Nanobody swaps against a PilT domain protein

The target is the PilT protein domain protein from Terriglobia: MSGPFVLDASLTLSWAFDDEAAPFAVHILRSLETVHAVAPALWPFEVASVLAVAERRGRINTGQQAEFLERLRMLPILIENRPAAWLAQQILPLARRYRLSGYDAAYLELAIREALPLATLDGDLRVAAIEAGVPLIDAQL

The starting nanobody, numbered sequentially like the target, is: QVQLVESGGGLVQAGGSLRLSCAASGSISQFLLVGWYRQAPGKQRELVAAILYKGGPVYADSVKGRFTLSRDNAKNTVYLQMNSLKPEDTAVYYCNVFSGTSYWGQGTQVTVSS

Predicted structure:
């Protein structure tokens, strides 16, 4: 992997929890030693939301959450942000065209605008990326 | 800074077993990734097995079903149980921990003879 990529929240959270993170998730995490990731401003809200639900379900405790978040802070994940109204105008057509949530479409929009490949475990987002001509990061397993 | 010391390598006949250990000088539970890589002569270092923060073990396809990764957080030690060894498993095996920066052990040689 030679350059930056767009990182989605589903892949990020695979680093926290059991058994969904094939060697692909390990590969992406390891790549951050030499390259950086970019994520939209909603990324931290999604991470926090999933961790809160996981805590209520007993999958993680508050000490483990704090530990995981501290480790994420040490990774080169850059948050990209644009004026809200402008960004919504860019996201909405993509959400409509590719039948995505606004959240998923924000990742696709960032990948298109910055001409970056996308790293995601989300099946709908992967299909949309293929249709839109956005390269997907694939780990050779 | 964390120091990693591997042990348990050696010479073994095909079909045999070895158990590698990696003792860490500090807590391994703090890392997002803990695992083993290997490097055969003339080849690039490759993933063998890893554990993500709260995830279960992840294995390279070439070792699935034969190798088992485990850890003992109380002892700050990671284990790789290698069964049904093949000559193709011959390599230097490196313990690795990662959270943005990697720490590597010195490596332990595993040689599998025909």
């Amino acid at each position: 992997m030679s350059g930056p990529f767009v990182l989605d929240a589903s892949l990020t959270l695979s680093w926290a929890f059991d058994d969904e993170a094939a060697p692909f998730a390990v590969h992406i995490l390891r790549s951050l030693e030499t390259v950086h990731a970019v994520a939209p401003a909603l990324w931290p809200f999604e991470v926090a939301s999933v961790l809160a639900v996981a805590e209520r379900r007993g999958r993680i405790n508050t000490g483990q959450q704090a530990e995981f978040l501290e480790r994420l802070r040490m990774l080169p994940i850059l948050i990209e942000n644009r004026p809200a109204a402008w960004l919504a105008q860019q996201i909405l057509p993509l959400a409509r065209r590719y039948r995505l949530s606004g959240y998923d479409a924000a990742y696709l929009e960032l990948a298109i605008r910055e001409a970056l490949p996308l790293a995601t475990l989300d099946g709908d987002l992967r299909v949309a990326a293929i249709e839109a001509g956005v390269p997907l990061i694939d780990a050779q397993l | 800074q964390v120091q990693l010391v591997e042990s348990g390598g050696g010479l073994v006949q095909a079909g045999g077993s070895l158990r590698l250990s990696c003792a860490a000088s500090g807590s391994i539970s703090q890392f997002l990734l803990v695992g083993w890589y290997r490097q055969a002569p003339g080849k690039q270092r490759e993933l063998v097995a890893a554990i993500l923060y709260k995830g279960g073990p992840v294995y390279a396809d070439s070792v699935k079903g034969r190798f088992t990764l485990s850890r003992d957080n109380a002892k700050n030690t990671v284990y790789l149980q290698m069964n049904s060894l093949k000559p193709e498993d011959t390599a230097v095996y490196y313990c690795n921990v990662f959270s943005g920066t990697s720490y590597w052990g010195q490596g332990t040689q595993v040689t599998v003879s025909s």

All structures here are modeled, and every verdict on binding is a prediction drawn from them rather than a measurement.

Problem: How does the starting binder fare with Y53F+S99L, in CDR2 and CDR3?

Solution: The step is computed to be favorable, and both swaps enter the running best. Y53 hydrogen-bonds to target W15, Q64 and E67. F53 gives up those bonds but lies against target A16, Q64, E67, F68 and R71. Where S99 hardly reaches the target, L99 rests on its R71 and M74. Added nonpolar contact plausibly outweighs the lost bonds, though neither swap is tested alone.

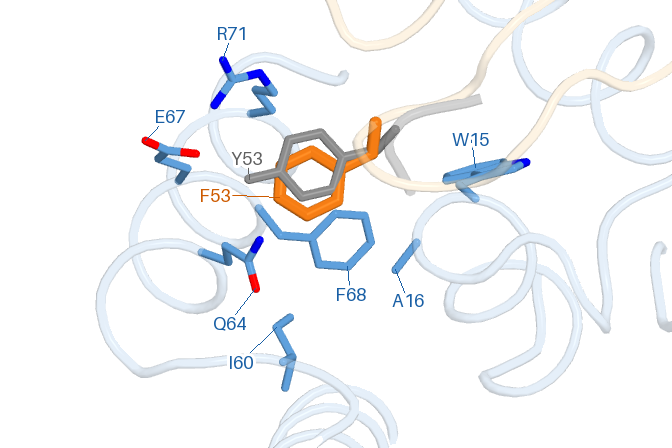
Y53F is shown near target W15, E67, F68 and R71, with the old side chain gray, the new one orange and target residues blue. In every panel, a dashed line is a polar contact in that particular model; the description keeps to bonds found in a majority of the models.

Problem: What does Y59G+L99P, again in CDR2 and CDR3, do to the running best?

Solution: It is predicted to diminish binding. Binder position 59 is marginal to the interface either way. P99 keeps leucine's contacts with target R71 and M74, adding L75 and a backbone hydrogen bond to R71, while binder S29 loses its own bond to R71. The contacts give no clear explanation; glycine may loosen the fold, or proline may constrain the loop.

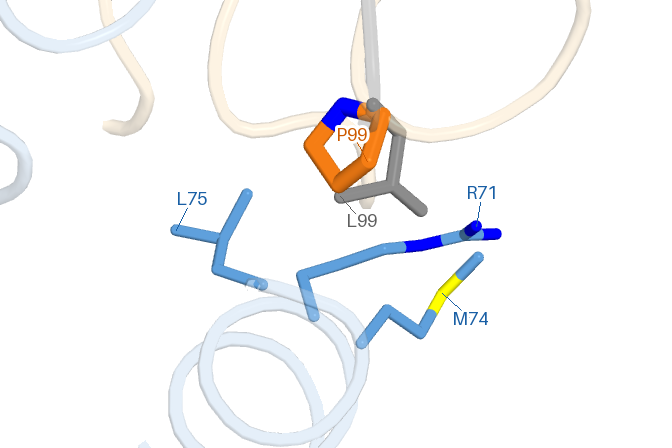
L99P is shown with target R71, M74 and L75.

Problem: How does S29A+F53W, in CDR1 and CDR2, compare?

Solution: It is inferior by the score. A29 retains the hydrogen bond to target R71, which needs only the binder's backbone. W53 keeps all of phenylalanine's partners and also reaches target I60, while binder L33 loses target L29. The larger ring may shift its neighbors, but the contacts leave the cause open.

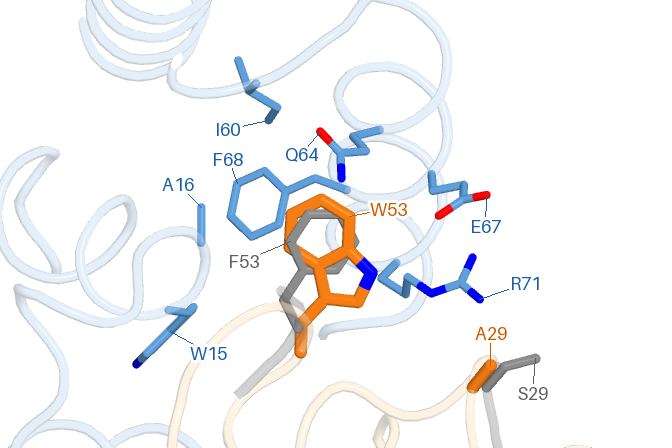
F53W and S29A are shown with target A16, I60, F68 and R71.

Problem: What follows from L32Y+L99I, in CDR1 and CDR3?

Solution: The pair is expected to hurt greatly, and the model cannot place the binder reliably. In the running best, binder L32 sits among target L29, F68 and R71, and binder L99 against R71 and M74. Tyrosine may be too bulky for the first site, or isoleucine's branch awkward at the second.

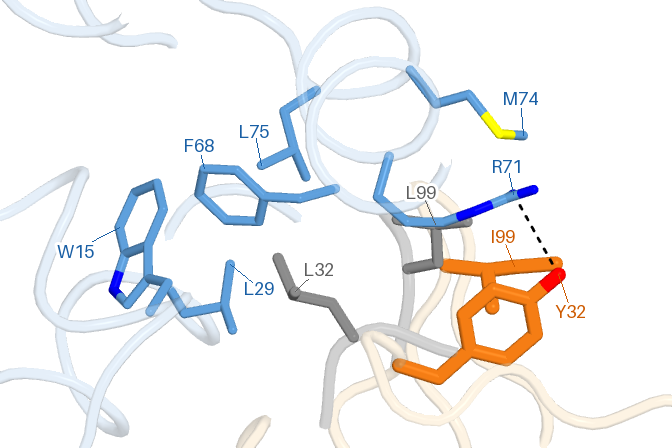
L32Y and L99I are shown with target L29, F68, R71 and M74.

Problem: What happens with L32D+G100K, in the same two loops?

Solution: This is computed to be strongly unfavorable, with no dependable bound structure. Aspartate would bring a charge into the largely nonpolar site around target L29 and F68, a likely cost despite nearby R71. Lysine may also contribute, replacing a flexible glycine that only grazes target L32, E33 and L75.

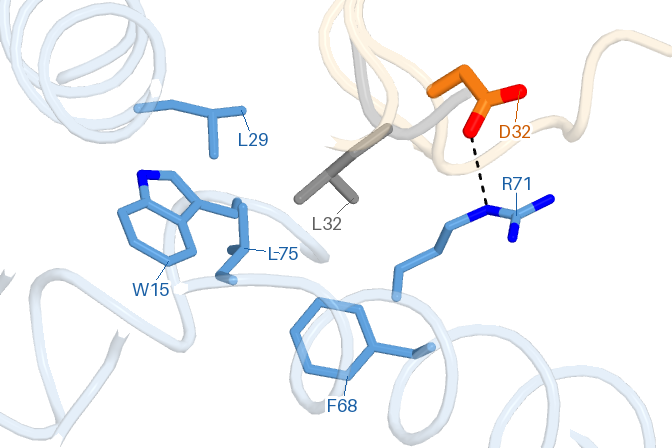
L32D is shown with target L29, F68, R71 and L75.

Problem: How does the binder take K54Y+F98D, in CDR2 and CDR3?

Solution: Predicted binding diminishes sharply, and the binder's placement becomes uncertain. K54 touches only target Q64, whereas F98 spreads across target L29, R30, L32, E33 and L75. Aspartate would remove that broad cover and put a negative charge near E33. Tyrosine's share of the loss is unknown.

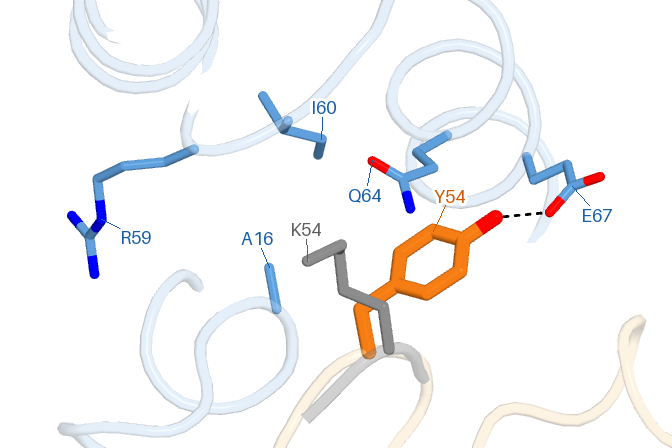
K54Y is shown with target A16, R59, I60 and Q64.

Problem: What is the effect of L32M+F98Q, in CDR1 and CDR3?

Solution: The step is computed to be unfavorable. M32 preserves leucine's contacts with target L29, F68 and R71. Q98 trades the ring's packing for hydrogen bonds to the backbone of target L29 and R30, and binder S102 loses a backbone bond to target E33. Polar bonds seem a poor substitute for the ring, though methionine may also cost something.

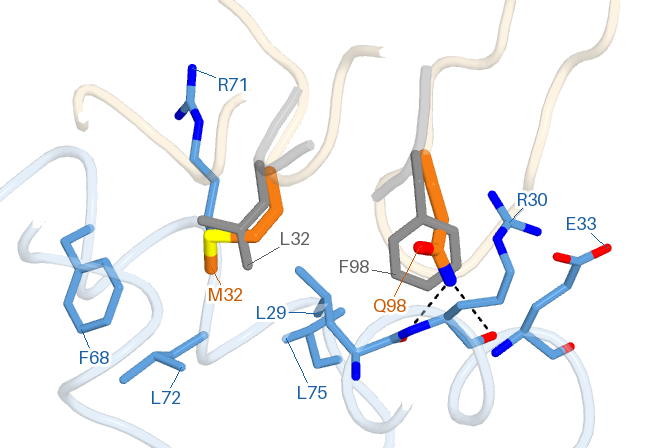
L32M and F98Q are shown with target L29, R30, E33 and F68.

Problem: What comes of L52N+K54L, both in CDR2?

Solution: The pair is predicted to boost binding and joins the running best. L52 leans on target W15 and V26; N52 keeps W15 and hydrogen-bonds to the backbone of target S14 and F17. Beyond lysine's contact with target Q64, L54 meets A16, F17 and I60 and bonds backbone to backbone with A16. Binder F53 also gains a backbone bond with target W15. Together the swaps appear to fasten CDR2 where a target helix runs into a loop.

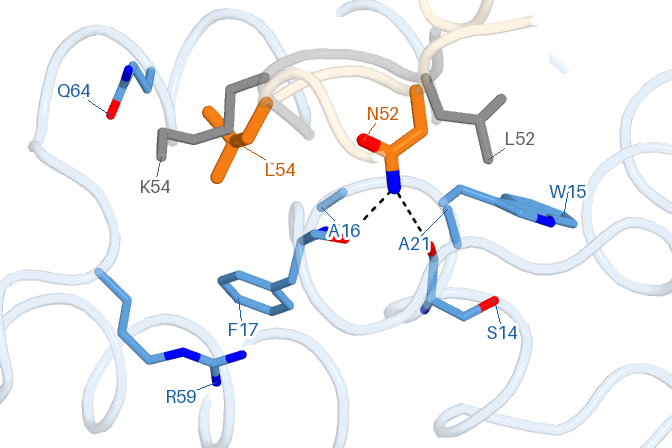
L52N and K54L are shown with target S14, W15, A16, F17 and Q64.

Problem: How does F53Q+L54F, within CDR2, perform?

Solution: It is far inferior by the score, and the modeled complex is unreliable. Glutamine removes the ring lying against target A16, Q64, E67 and F68. Phenylalanine adds bulk where leucine fits among target A16, F17, I60 and Q64. Either could unsettle the loop's backbone bonds.

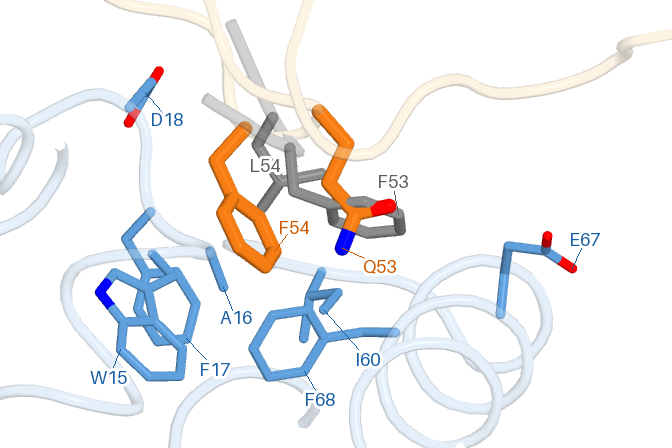
L54F and F53Q, laid onto the earlier design's pose, are shown with target W15, A16, F17, I60 and F68.

Problem: What does V58A+T101V, in CDR2 and CDR3, bring?

Solution: It is expected to help, and the running best takes both swaps. A58 keeps valine's contacts with target A21, A22 and P23 but releases V26. Binder A50 now meets target V26, binder L47 target P23, and binder N52 target A21, so the smaller side chain may let the surfaces settle closer. Binder position 101 only brushes target E33 before and after, and its contribution is unclear.

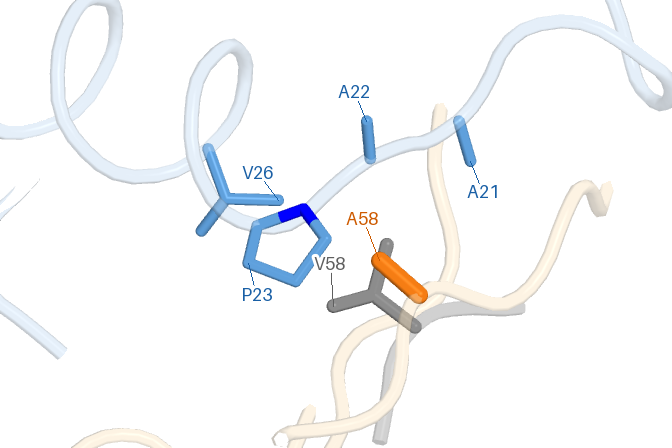
V58A is shown with target A21, A22, P23 and V26.

Problem: How does S29D+N52L, in CDR1 and CDR2, turn out?

Solution: The score rates it inferior. D29 keeps the backbone bond to target R71. L52 touches target W15, D18 and V26, but its side chain cannot make asparagine's hydrogen bonds to S14 and F17. Binder F53 also loses its bond with target W15, and binder L54 its packing against target A16, suggesting that N52 positions its neighbors.

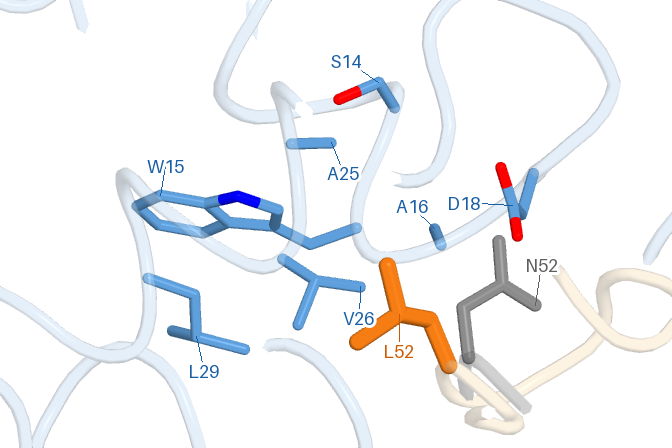
N52L is shown with target S14, W15, D18 and V26.

Problem: What about L33E+N52L, in those same loops?

Solution: This step is predicted to diminish binding severely. E33 on the binder forms a salt bridge with target R30 but abandons target V26 and L29, which leucine covers. L52 again forfeits the bonds to target S14 and F17. The drop exceeds that of the previous step, hinting that the salt bridge does not repay the lost nonpolar contact.

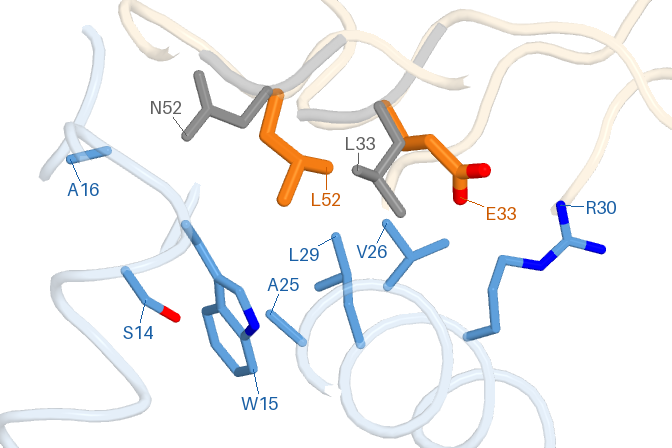
N52L and L33E are shown with target S14, W15, V26, L29 and R30.

Problem: What results from L54P+L99M, in CDR2 and CDR3?

Solution: The computed result is highly unfavorable, with no trustworthy binding arrangement. Proline lacks a backbone NH and restricts the loop, which could disrupt L54's bond with target A16 and its fit against F17 and I60. Methionine is a milder replacement for L99, now resting on target R71, but its effect cannot be separated.

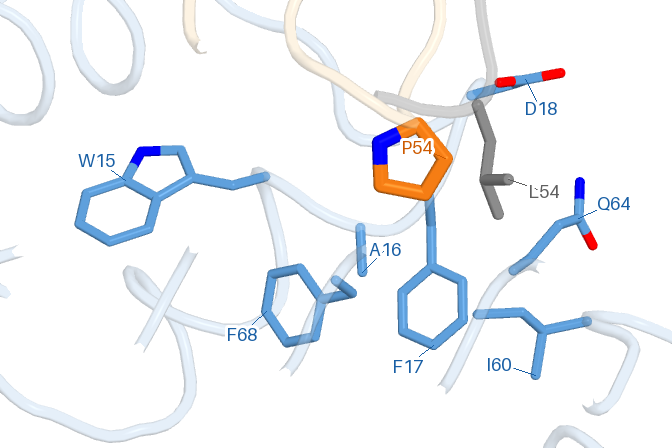
L54P is shown with target A16, F17, I60 and Q64.

Problem: How does N52M+G56S, both in CDR2, measure up?

Solution: It is expected to hurt. M52 reaches target W15, A25, V26 and L29, and S56 meets target D19 where glycine makes little contact. Yet the bonds to target S14 and F17 vanish, as does binder F53's bond with target W15. As with leucine, nonpolar contact at 52 apparently fails to replace asparagine's anchoring.

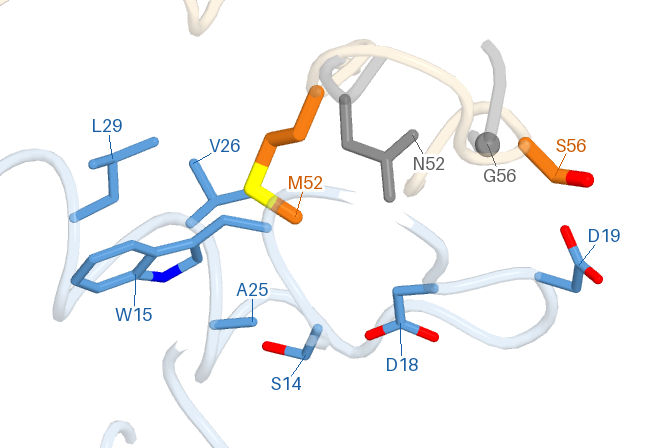
N52M and G56S are shown with target S14, W15, D19, V26 and L29.

Problem: What does L33F+L54I, in CDR1 and CDR2, do?

Solution: It is much inferior by the score, and the model finds no convincing placement. Phenylalanine may crowd the helix face at target V26, L29 and R30. Isoleucine branches next to the backbone and may fit poorly beside target A16 and F17. Being hydrophobic is apparently not enough at one or both sites.

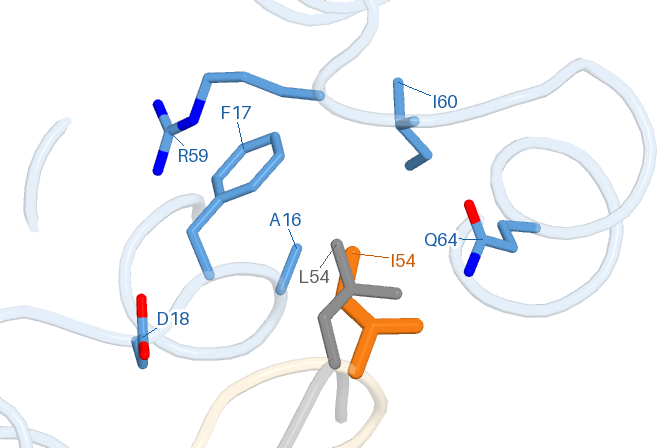
L54I is shown with target A16, F17, I60 and Q64.

Problem: How does L33V+L54Y fare at the same positions?

Solution: It is computed to be very unfavorable, again without a reliable complex. Valine may be too short to span target V26, L29 and R30, and tyrosine too large beside target F17 and I60. Each aromatic swap at binder position 54 accompanies a large predicted loss, though always alongside another swap.

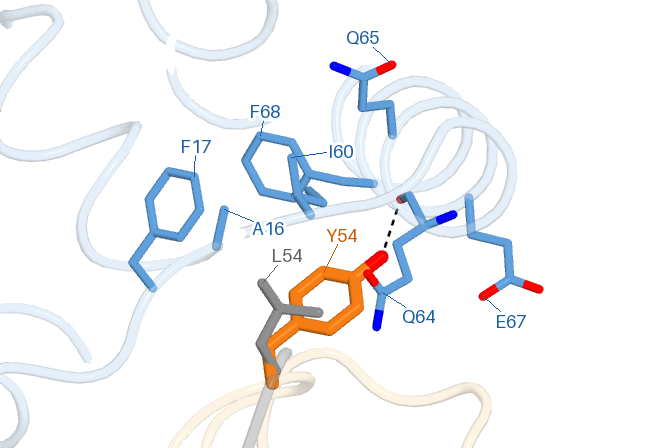
L54Y is shown with target A16, F17, I60 and Q64.

Problem: What is the outcome of L99W+G100W, both in CDR3?

Solution: The pair is expected to hurt substantially. W99 extends leucine's contact with target R71 to E70 and M74, and W100 reaches M74 where glycine scarcely touches the target. Meanwhile binder N52 trades its bond to target F17 for one to D18, binder L54 loses target Q64, and binder A58 loses target A22. The two large rings may lever CDR2 out of position.

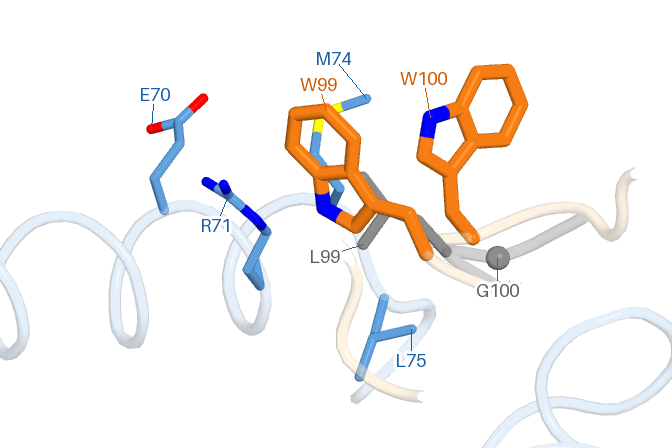
L99W and G100W are shown with target E70, R71, M74 and L75.

The best design overall carries L52N+Y53F+K54L+V58A+S99L+T101V. It is far superior to the start by the score, and its interface is predicted with confidence.

Its sequence is: QVQLVESGGGLVQAGGSLRLSCAASGSISQFLLVGWYRQAPGKQRELVAAINFLGGPAYADSVKGRFTLSRDNAKNTVYLQMNSLKPEDTAVYYCNVFLGVSYWGQGTQVTVSS

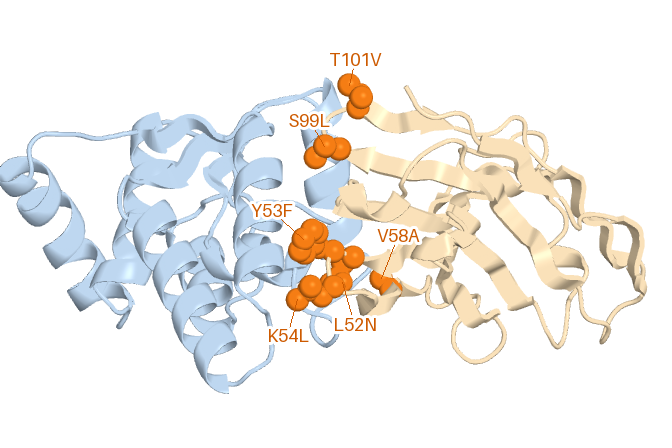
The whole final complex is shown with the target pale blue, the binder pale orange and the side chains that differ from the start as orange spheres.

The predictions favor a binder whose CDR2 hydrogen-bonds to the target backbone from S14 to F17, surrounded by closely fitted nonpolar side chains. Since swaps come in pairs, each single preference is an inference. In CDR2, the favored set is asparagine at 52 for those bonds, phenylalanine at 53 against target F68, leucine at 54 beside target F17 and I60, and a small alanine at 58 against target A21 to P23.

Elsewhere, the predictions favor leucine at binder positions 32 and 33, over target V26, L29 and F68, and at 99, against target R71. Phenylalanine at binder position 98 covers target L29, R30 and E33. Binder Y37 and S102 hydrogen-bond to target R30, and W104 rests against it, though none of these is varied.

The predictions argue against charges at binder positions 32, 33 and 98, glutamine in place of either interface phenylalanine, and hydrophobic replacements for N52. They also disfavor rings or isoleucine at 54, and extra bulk at 32, 33, 53, 99 and 100, even where it adds contacts.